# Tuning a nanobody against a DUF116 domain-containing protein

A leucine on a target strand sits at the heart of this site, with the nanobody's CDR1 and CDR3 loops gathered around it. The target is a DUF116 domain-containing protein from the TACK group, possibly just one domain of it. Every structure and binding effect described here is a prediction, and nothing has been measured.

Target sequence: MPYRFNFDLSAVPRQFFEEILRASYERGIHKRMANKAMYLVRMFKLDELTGLDLQNAITVVEDMLEICIMSEMGRRKFGNAKRKALFLPHCSRKYMDSRCKAIFDESIPSYLCQKCSSDCLIRRAIEIAEERGYDVYVVPGGSCIPKILERGGYDAVVGVACGMELKLASKFLSNIPAQGIPLVKNGCSLTRFDLDSLKRALI

Starting nanobody: QVQLQESGGGLVEAGGSLRLSCLGSGLISSFRLVGWFRQAPGKEREFVASIDLRDGKLNYADSVKGRFTISRDNAKNTVYLQMSSLKPEDTAVYYCAGFSNPTPDVWGQGTQVTVSS

Numbering runs sequentially along each chain, without an antibody scheme. The leucine is target Leu112, and binder Arg32, Leu33, Phe99 and Asn101 all start out against it. CDR3 continues past target Tyr137, Glu130 and Lys115. Both chains have an Asp105: the target's pairs with binder Arg32 and Arg54, the binder's with target Lys115. Each round makes a change to the parent sequence, meaning the best design so far.

## Round 1: p.Asn59Glu

The change p.Asn59Glu gives a large predicted loss. Binder Asn59, in CDR2, only grazes target Lys101, and the glutamate variant cannot be placed reliably on the target. An acid beside a lysine looks attractive on paper, so the contacts do not explain this result.

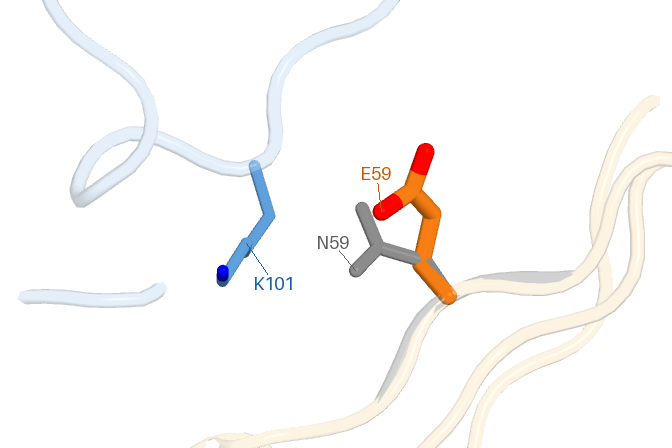
Binder p.Asn59Glu overlaid on the parent pose near target Lys101, with the old side chain gray, the new one orange and target residues blue. Only one of the repeated predictions is pictured each time, with dashes for its possible hydrogen bonds; a bond that most other predictions lack is treated as absent in the text.

## Round 2: p.Arg54Thr

A large predicted loss follows p.Arg54Thr. In the parent sequence this CDR2 arginine forms a salt bridge with target Asp105; with threonine, no convincing binding mode emerges. Threonine is short and neutral, so the missing reach or charge may be responsible.

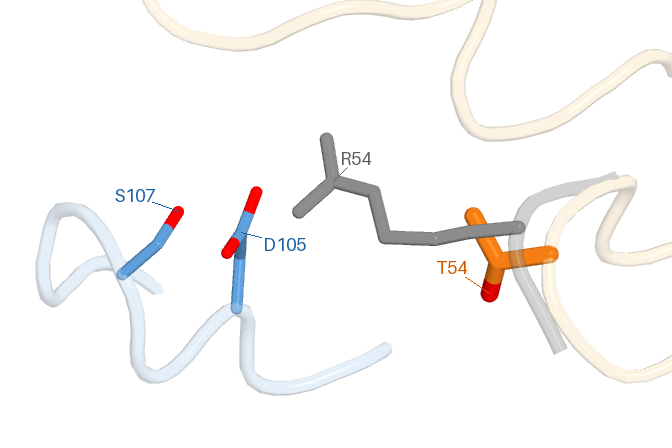
Binder p.Arg54Thr beside target Asp105 and Ser107.

## Round 3: p.Thr103Pro

With p.Thr103Pro, the result is a predicted loss. Binder Thr103 in CDR3 just brushes target Glu130, yet proline leaves the nanobody's placement uncertain. Proline restricts the backbone and removes its amide hydrogen, which may distort a loop that already has prolines on either side.

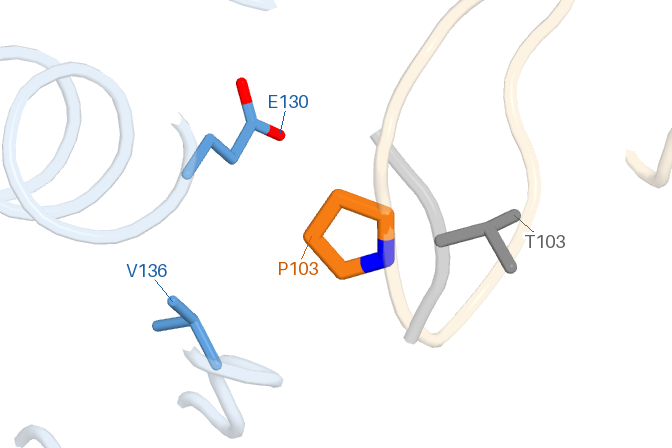
Binder p.Thr103Pro with target Glu130 and Val136.

## Round 4: p.Arg32His

In CDR1, p.Arg32His produces a large predicted loss. Binder Arg32 lies against target Ile103, Asp105 and Leu112 and forms a salt bridge with the aspartate. The variant has no dependable pose, plausibly because histidine is shorter and mostly uncharged at neutral pH.

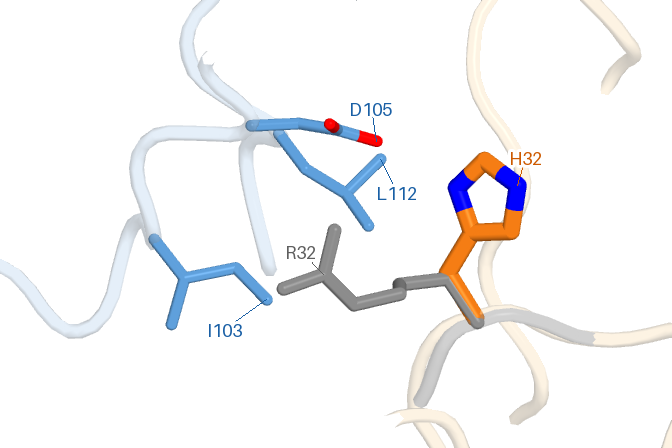
Binder p.Arg32His overlaid on the parent pose, with target Ile103, Asp105 and Leu112.

## Round 5: p.Arg32Glu

Reversing the charge with p.Arg32Glu also brings a large predicted loss. The arginine's packing and salt bridge give way to an uncertain complex. In the parent pose, glutamate would sit near target Asp105, where repulsion is likely. The starting design remains the parent sequence.

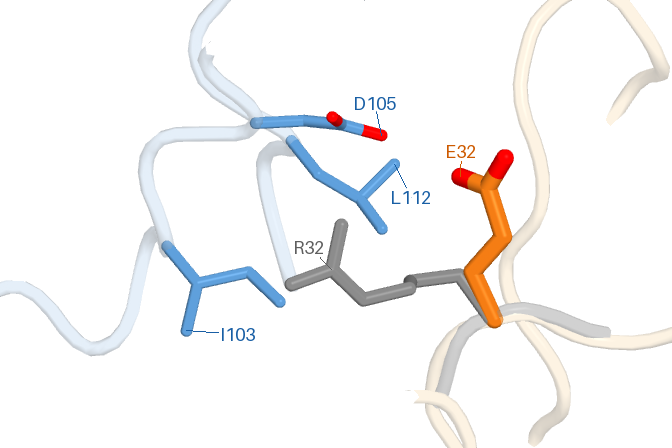
Binder p.Arg32Glu superimposed on the parent pose near target Ile103, Asp105 and Leu112.

## Round 6: p.Leu33Val

The change p.Leu33Val yields a predicted gain and is carried forward. At this CDR1 position, valine touches target Ile103, Leu112 and Gln114 just as leucine does, while binder Arg32 loses its contact with target Ile103. The smaller, beta-branched side chain may fit more comfortably, though the contacts alone do not show why.

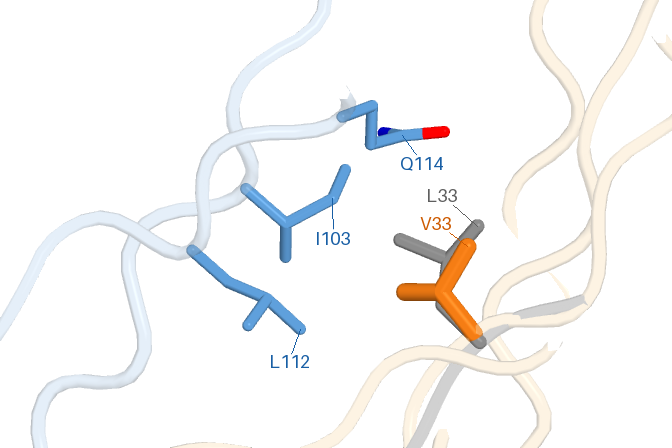
Binder p.Leu33Val among target Ile103, Leu112 and Gln114.

## Round 7: p.Arg54Lys

Predicted binding is essentially unchanged by p.Arg54Lys, so the parent sequence keeps arginine. The salt bridge to target Asp105 disappears, and lysine finds no lasting partner. Set beside the threonine result, this suggests that a long, positive side chain matters more than that particular bridge.

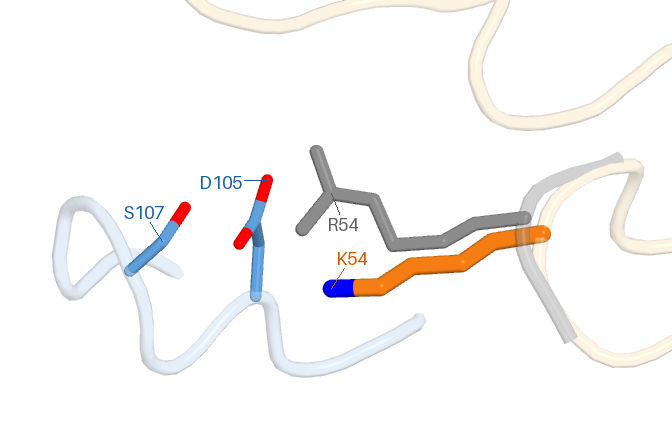
Binder p.Arg54Lys near target Asp105 and Ser107.

## Round 8: p.Arg54Ile

At the same position, p.Arg54Ile causes a large predicted loss. Arginine pairs with target Asp105, whereas the isoleucine variant has no well-defined placement. Like threonine, isoleucine is neutral and beta-branched, and either property could be the problem.

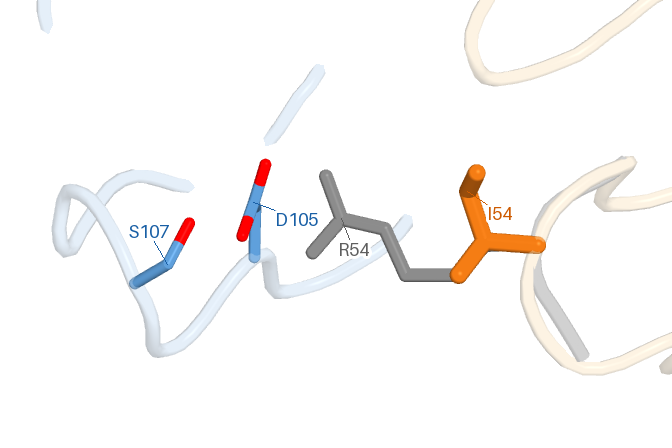
Binder p.Arg54Ile overlaid on the parent pose, with target Asp105 and Ser107.

## Round 9: p.Phe99Arg

The outcome of p.Phe99Arg is a large predicted loss. Binder Phe99 in CDR3 rests on target Leu112 and Gln114, and with arginine no reliable complex is predicted. A positive charge probably sits poorly against the leucine, especially with target Lys115 nearby.

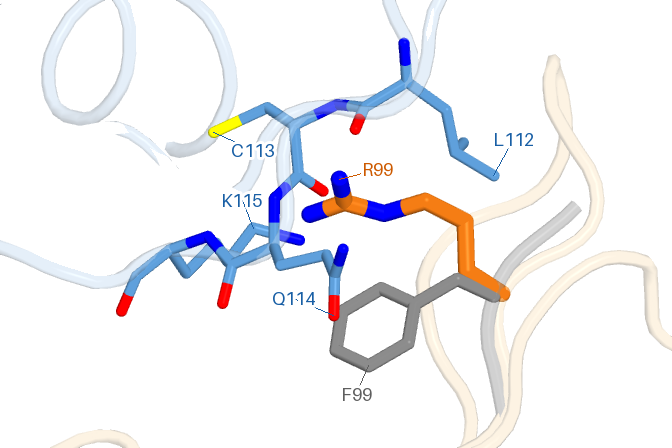
Binder p.Phe99Arg set onto the parent pose beside target Leu112, Cys113, Gln114 and Lys115.

## Round 10: p.Phe99Met

A large predicted gain comes with p.Phe99Met, which joins Val33 in the parent sequence. Methionine keeps the contacts with target Leu112 and Gln114, and the differences appear elsewhere. Binder Phe37 now meets target Lys115, binder Asp52 meets target Ile103, and binder Arg45 gains a backbone hydrogen bond to target Arg123. Binder Phe47 lets go of target Lys101.

One reasonable inference is that a flexible, nonpolar chain covers the same patch as the rigid ring while letting the rest of the nanobody settle better.

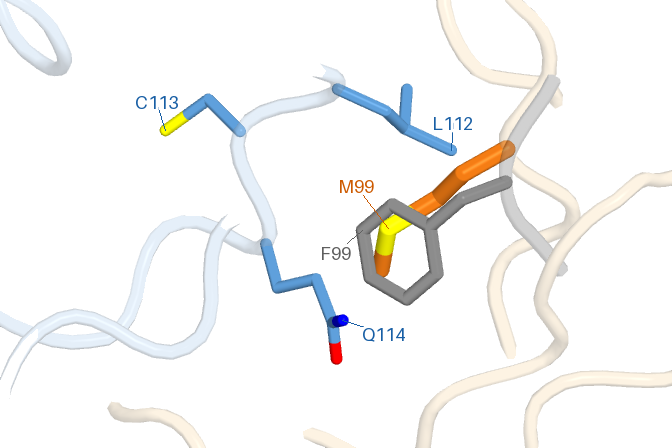
Binder p.Phe99Met with target Leu112, Cys113 and Gln114.

## Round 11: p.Arg54Tyr

For p.Arg54Tyr, the predicted loss is large. Binder Arg54 has no persistent target contact in the current parent sequence, yet tyrosine makes the pose uncertain, so no broken contact explains it. Longer-range attraction or an effect on CDR2 shape could account for lysine being the only tolerated replacement tried.

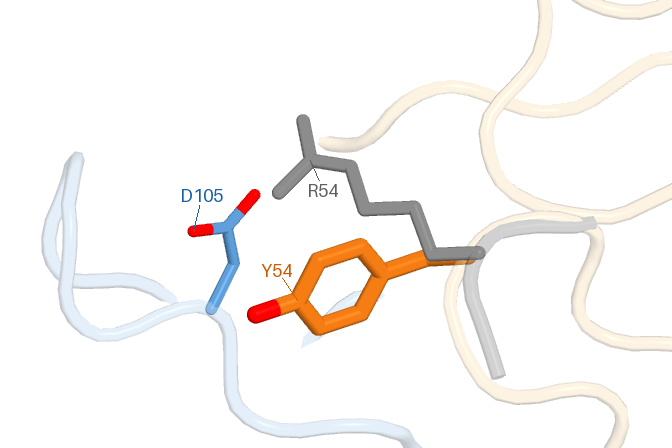
Binder p.Arg54Tyr overlaid on the parent pose near target Asp105.

## Round 12: p.Met99Asn

The change p.Met99Asn leads to a large predicted loss. Methionine lies against target Leu112 and Gln114, while the asparagine variant cannot be positioned with confidence. Asparagine is short and polar, and together with the arginine result this points to a need for nonpolar packing here.

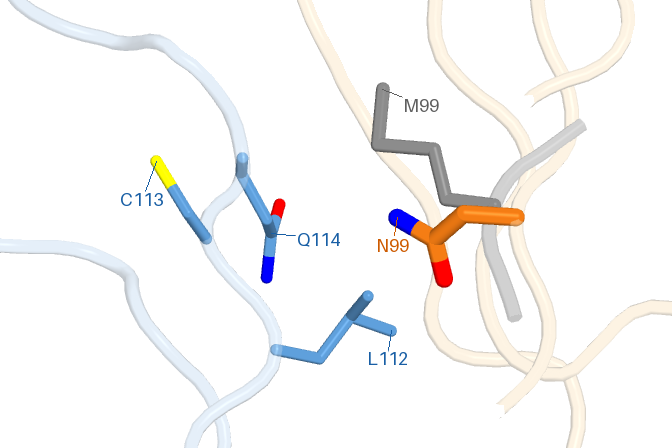
Binder p.Met99Asn superimposed on the parent pose, with target Leu112, Cys113 and Gln114.

## Round 13: p.Asn101Asp

Further along CDR3, p.Asn101Asp gives a large predicted loss. Binder Asn101 nestles against target Ile108 and Leu112, and aspartate leaves no trustworthy pose. The side chains are nearly the same shape, so the likely cost is placing a charge beside hydrophobic residues or giving up the amide's hydrogen-bond donor.

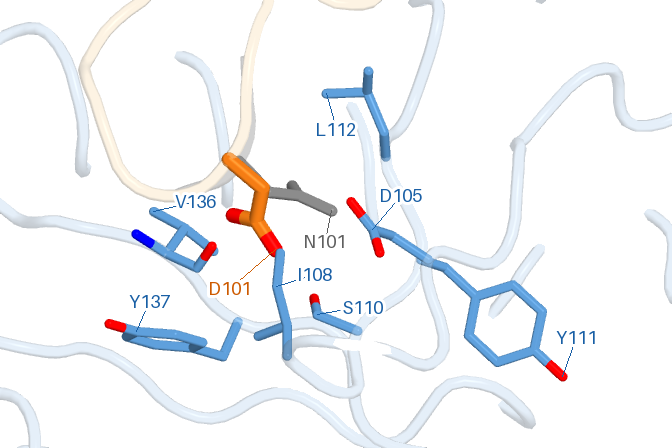
Binder p.Asn101Asp overlaid on the parent pose, with target residues including Ile108, Ser110 and Leu112.

## Round 14: p.Pro102Leu

A large predicted loss results from p.Pro102Leu. Binder Pro102 in CDR3 sits against target Asp135 and Tyr137, and its backbone hydrogen-bonds to that of target Val136. Leucine touches target Ile108 instead, the nanobody shifts, and binder Pro104 leaves target Glu130. The compact proline ring probably holds the loop in a shape that matches this strand.

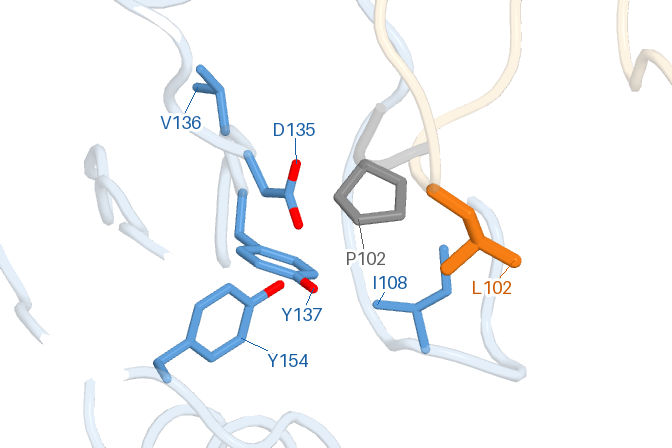
Binder p.Pro102Leu with target Ile108, Asp135, Val136, Tyr137 and Tyr154.

## Round 15: p.Asn59Ser

The change p.Asn59Ser is about neutral for predicted binding and is not kept. Binder Asn59 by now rests against target Lys101; serine does too, and binder Phe47 regains its contact with that lysine. Small, uncharged polar residues seem acceptable here in a way that glutamate is not.

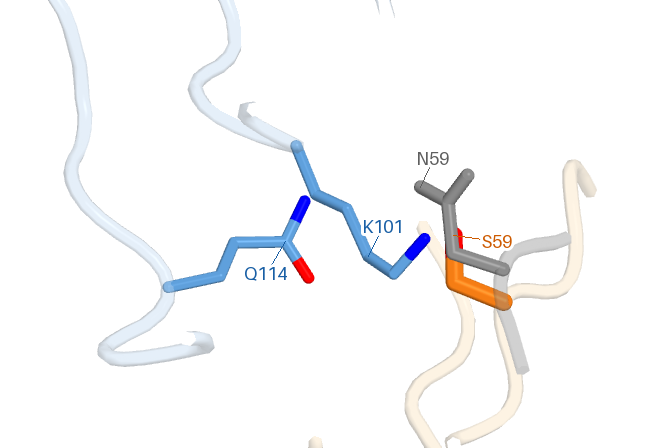
Binder p.Asn59Ser beside target Lys101 and Gln114.

## Round 16: p.Pro102Thr

With p.Pro102Thr comes a large predicted loss. Proline's packing against target Asp135 and Tyr137 and its backbone bond to target Val136 give way to an unresolved pose. Since both a polar and a hydrophobic replacement fare badly, proline's geometry is probably what counts.

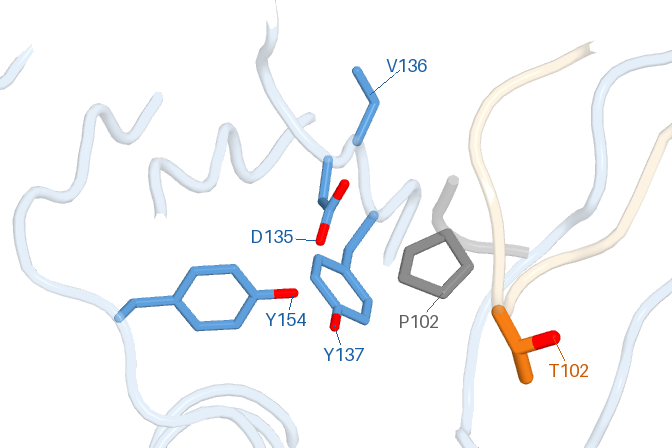
Binder p.Pro102Thr set onto the parent pose near target Asp135, Val136, Tyr137 and Tyr154.

## Round 17: p.Asp105Thr

In the binder's CDR3, p.Asp105Thr brings a predicted gain and is kept. Aspartate forms a salt bridge with target Lys115 but also lies close to the negative target Glu130. Threonine hydrogen-bonds to both and adds a backbone hydrogen bond to Glu130, while binder Met99 loses touch with target Leu112. Relief of repulsion and the new bonds appear to outweigh the lost bridge.

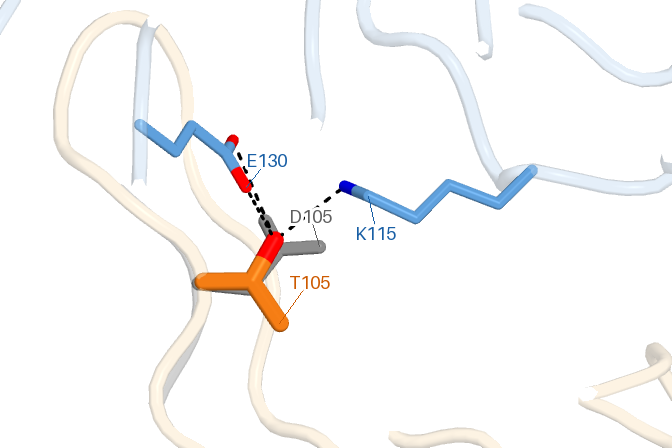
Binder p.Asp105Thr with target Lys115 and Glu130.

## The final design: p.Leu33Val + p.Phe99Met + p.Asp105Thr

The best design overall combines these changes, with a large predicted gain over the start and a confidently modelled interface.

Final nanobody: QVQLQESGGGLVEAGGSLRLSCLGSGLISSFRVVGWFRQAPGKEREFVASIDLRDGKLNYADSVKGRFTISRDNAKNTVYLQMSSLKPEDTAVYYCAGMSNPTPTVWGQGTQVTVSS

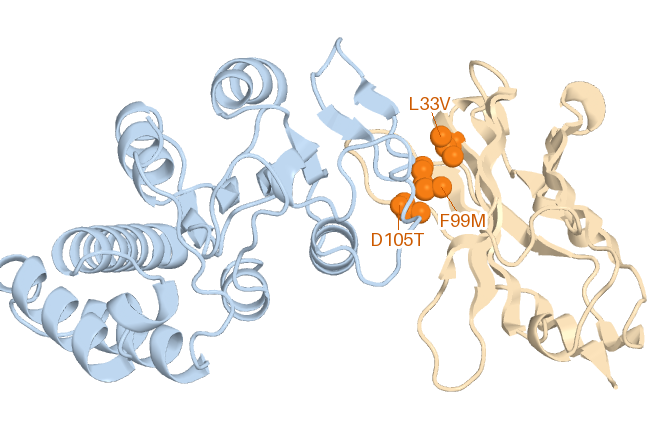
The whole final complex, with the target pale blue, the binder pale orange and side chains that differ from the start as orange spheres.

## What this target wants from a binder

The predictions favor compact or flexible nonpolar side chains against target Gln114, supplied by binder Val33 and Met99. Next door, binder Arg32 and a neutral Asn101 cover target Leu112, with Asn101 also touching target Ile108 and bonding to the backbone of target Ser110.

Along CDR3, they favor proline at binder position 102, against the target strand from Asp135 to Tyr137, and a neutral hydrogen-bonding residue at 105, between target Lys115 and Glu130. The framework contributes too, although no round tests it: binder Phe37 and Trp107 contact target Lys115, and binder Phe47 and Arg45 meet target Cys116 and Arg123, respectively. In CDR2, the preference is for arginine or lysine at 54 and asparagine or serine at 59.

On the same predicted evidence, avoid acids at binder positions 32, 59 and 101, histidine at 32, neutral replacements at 54, polar or charged residues at 99, replacing Pro102, and adding a proline at 103.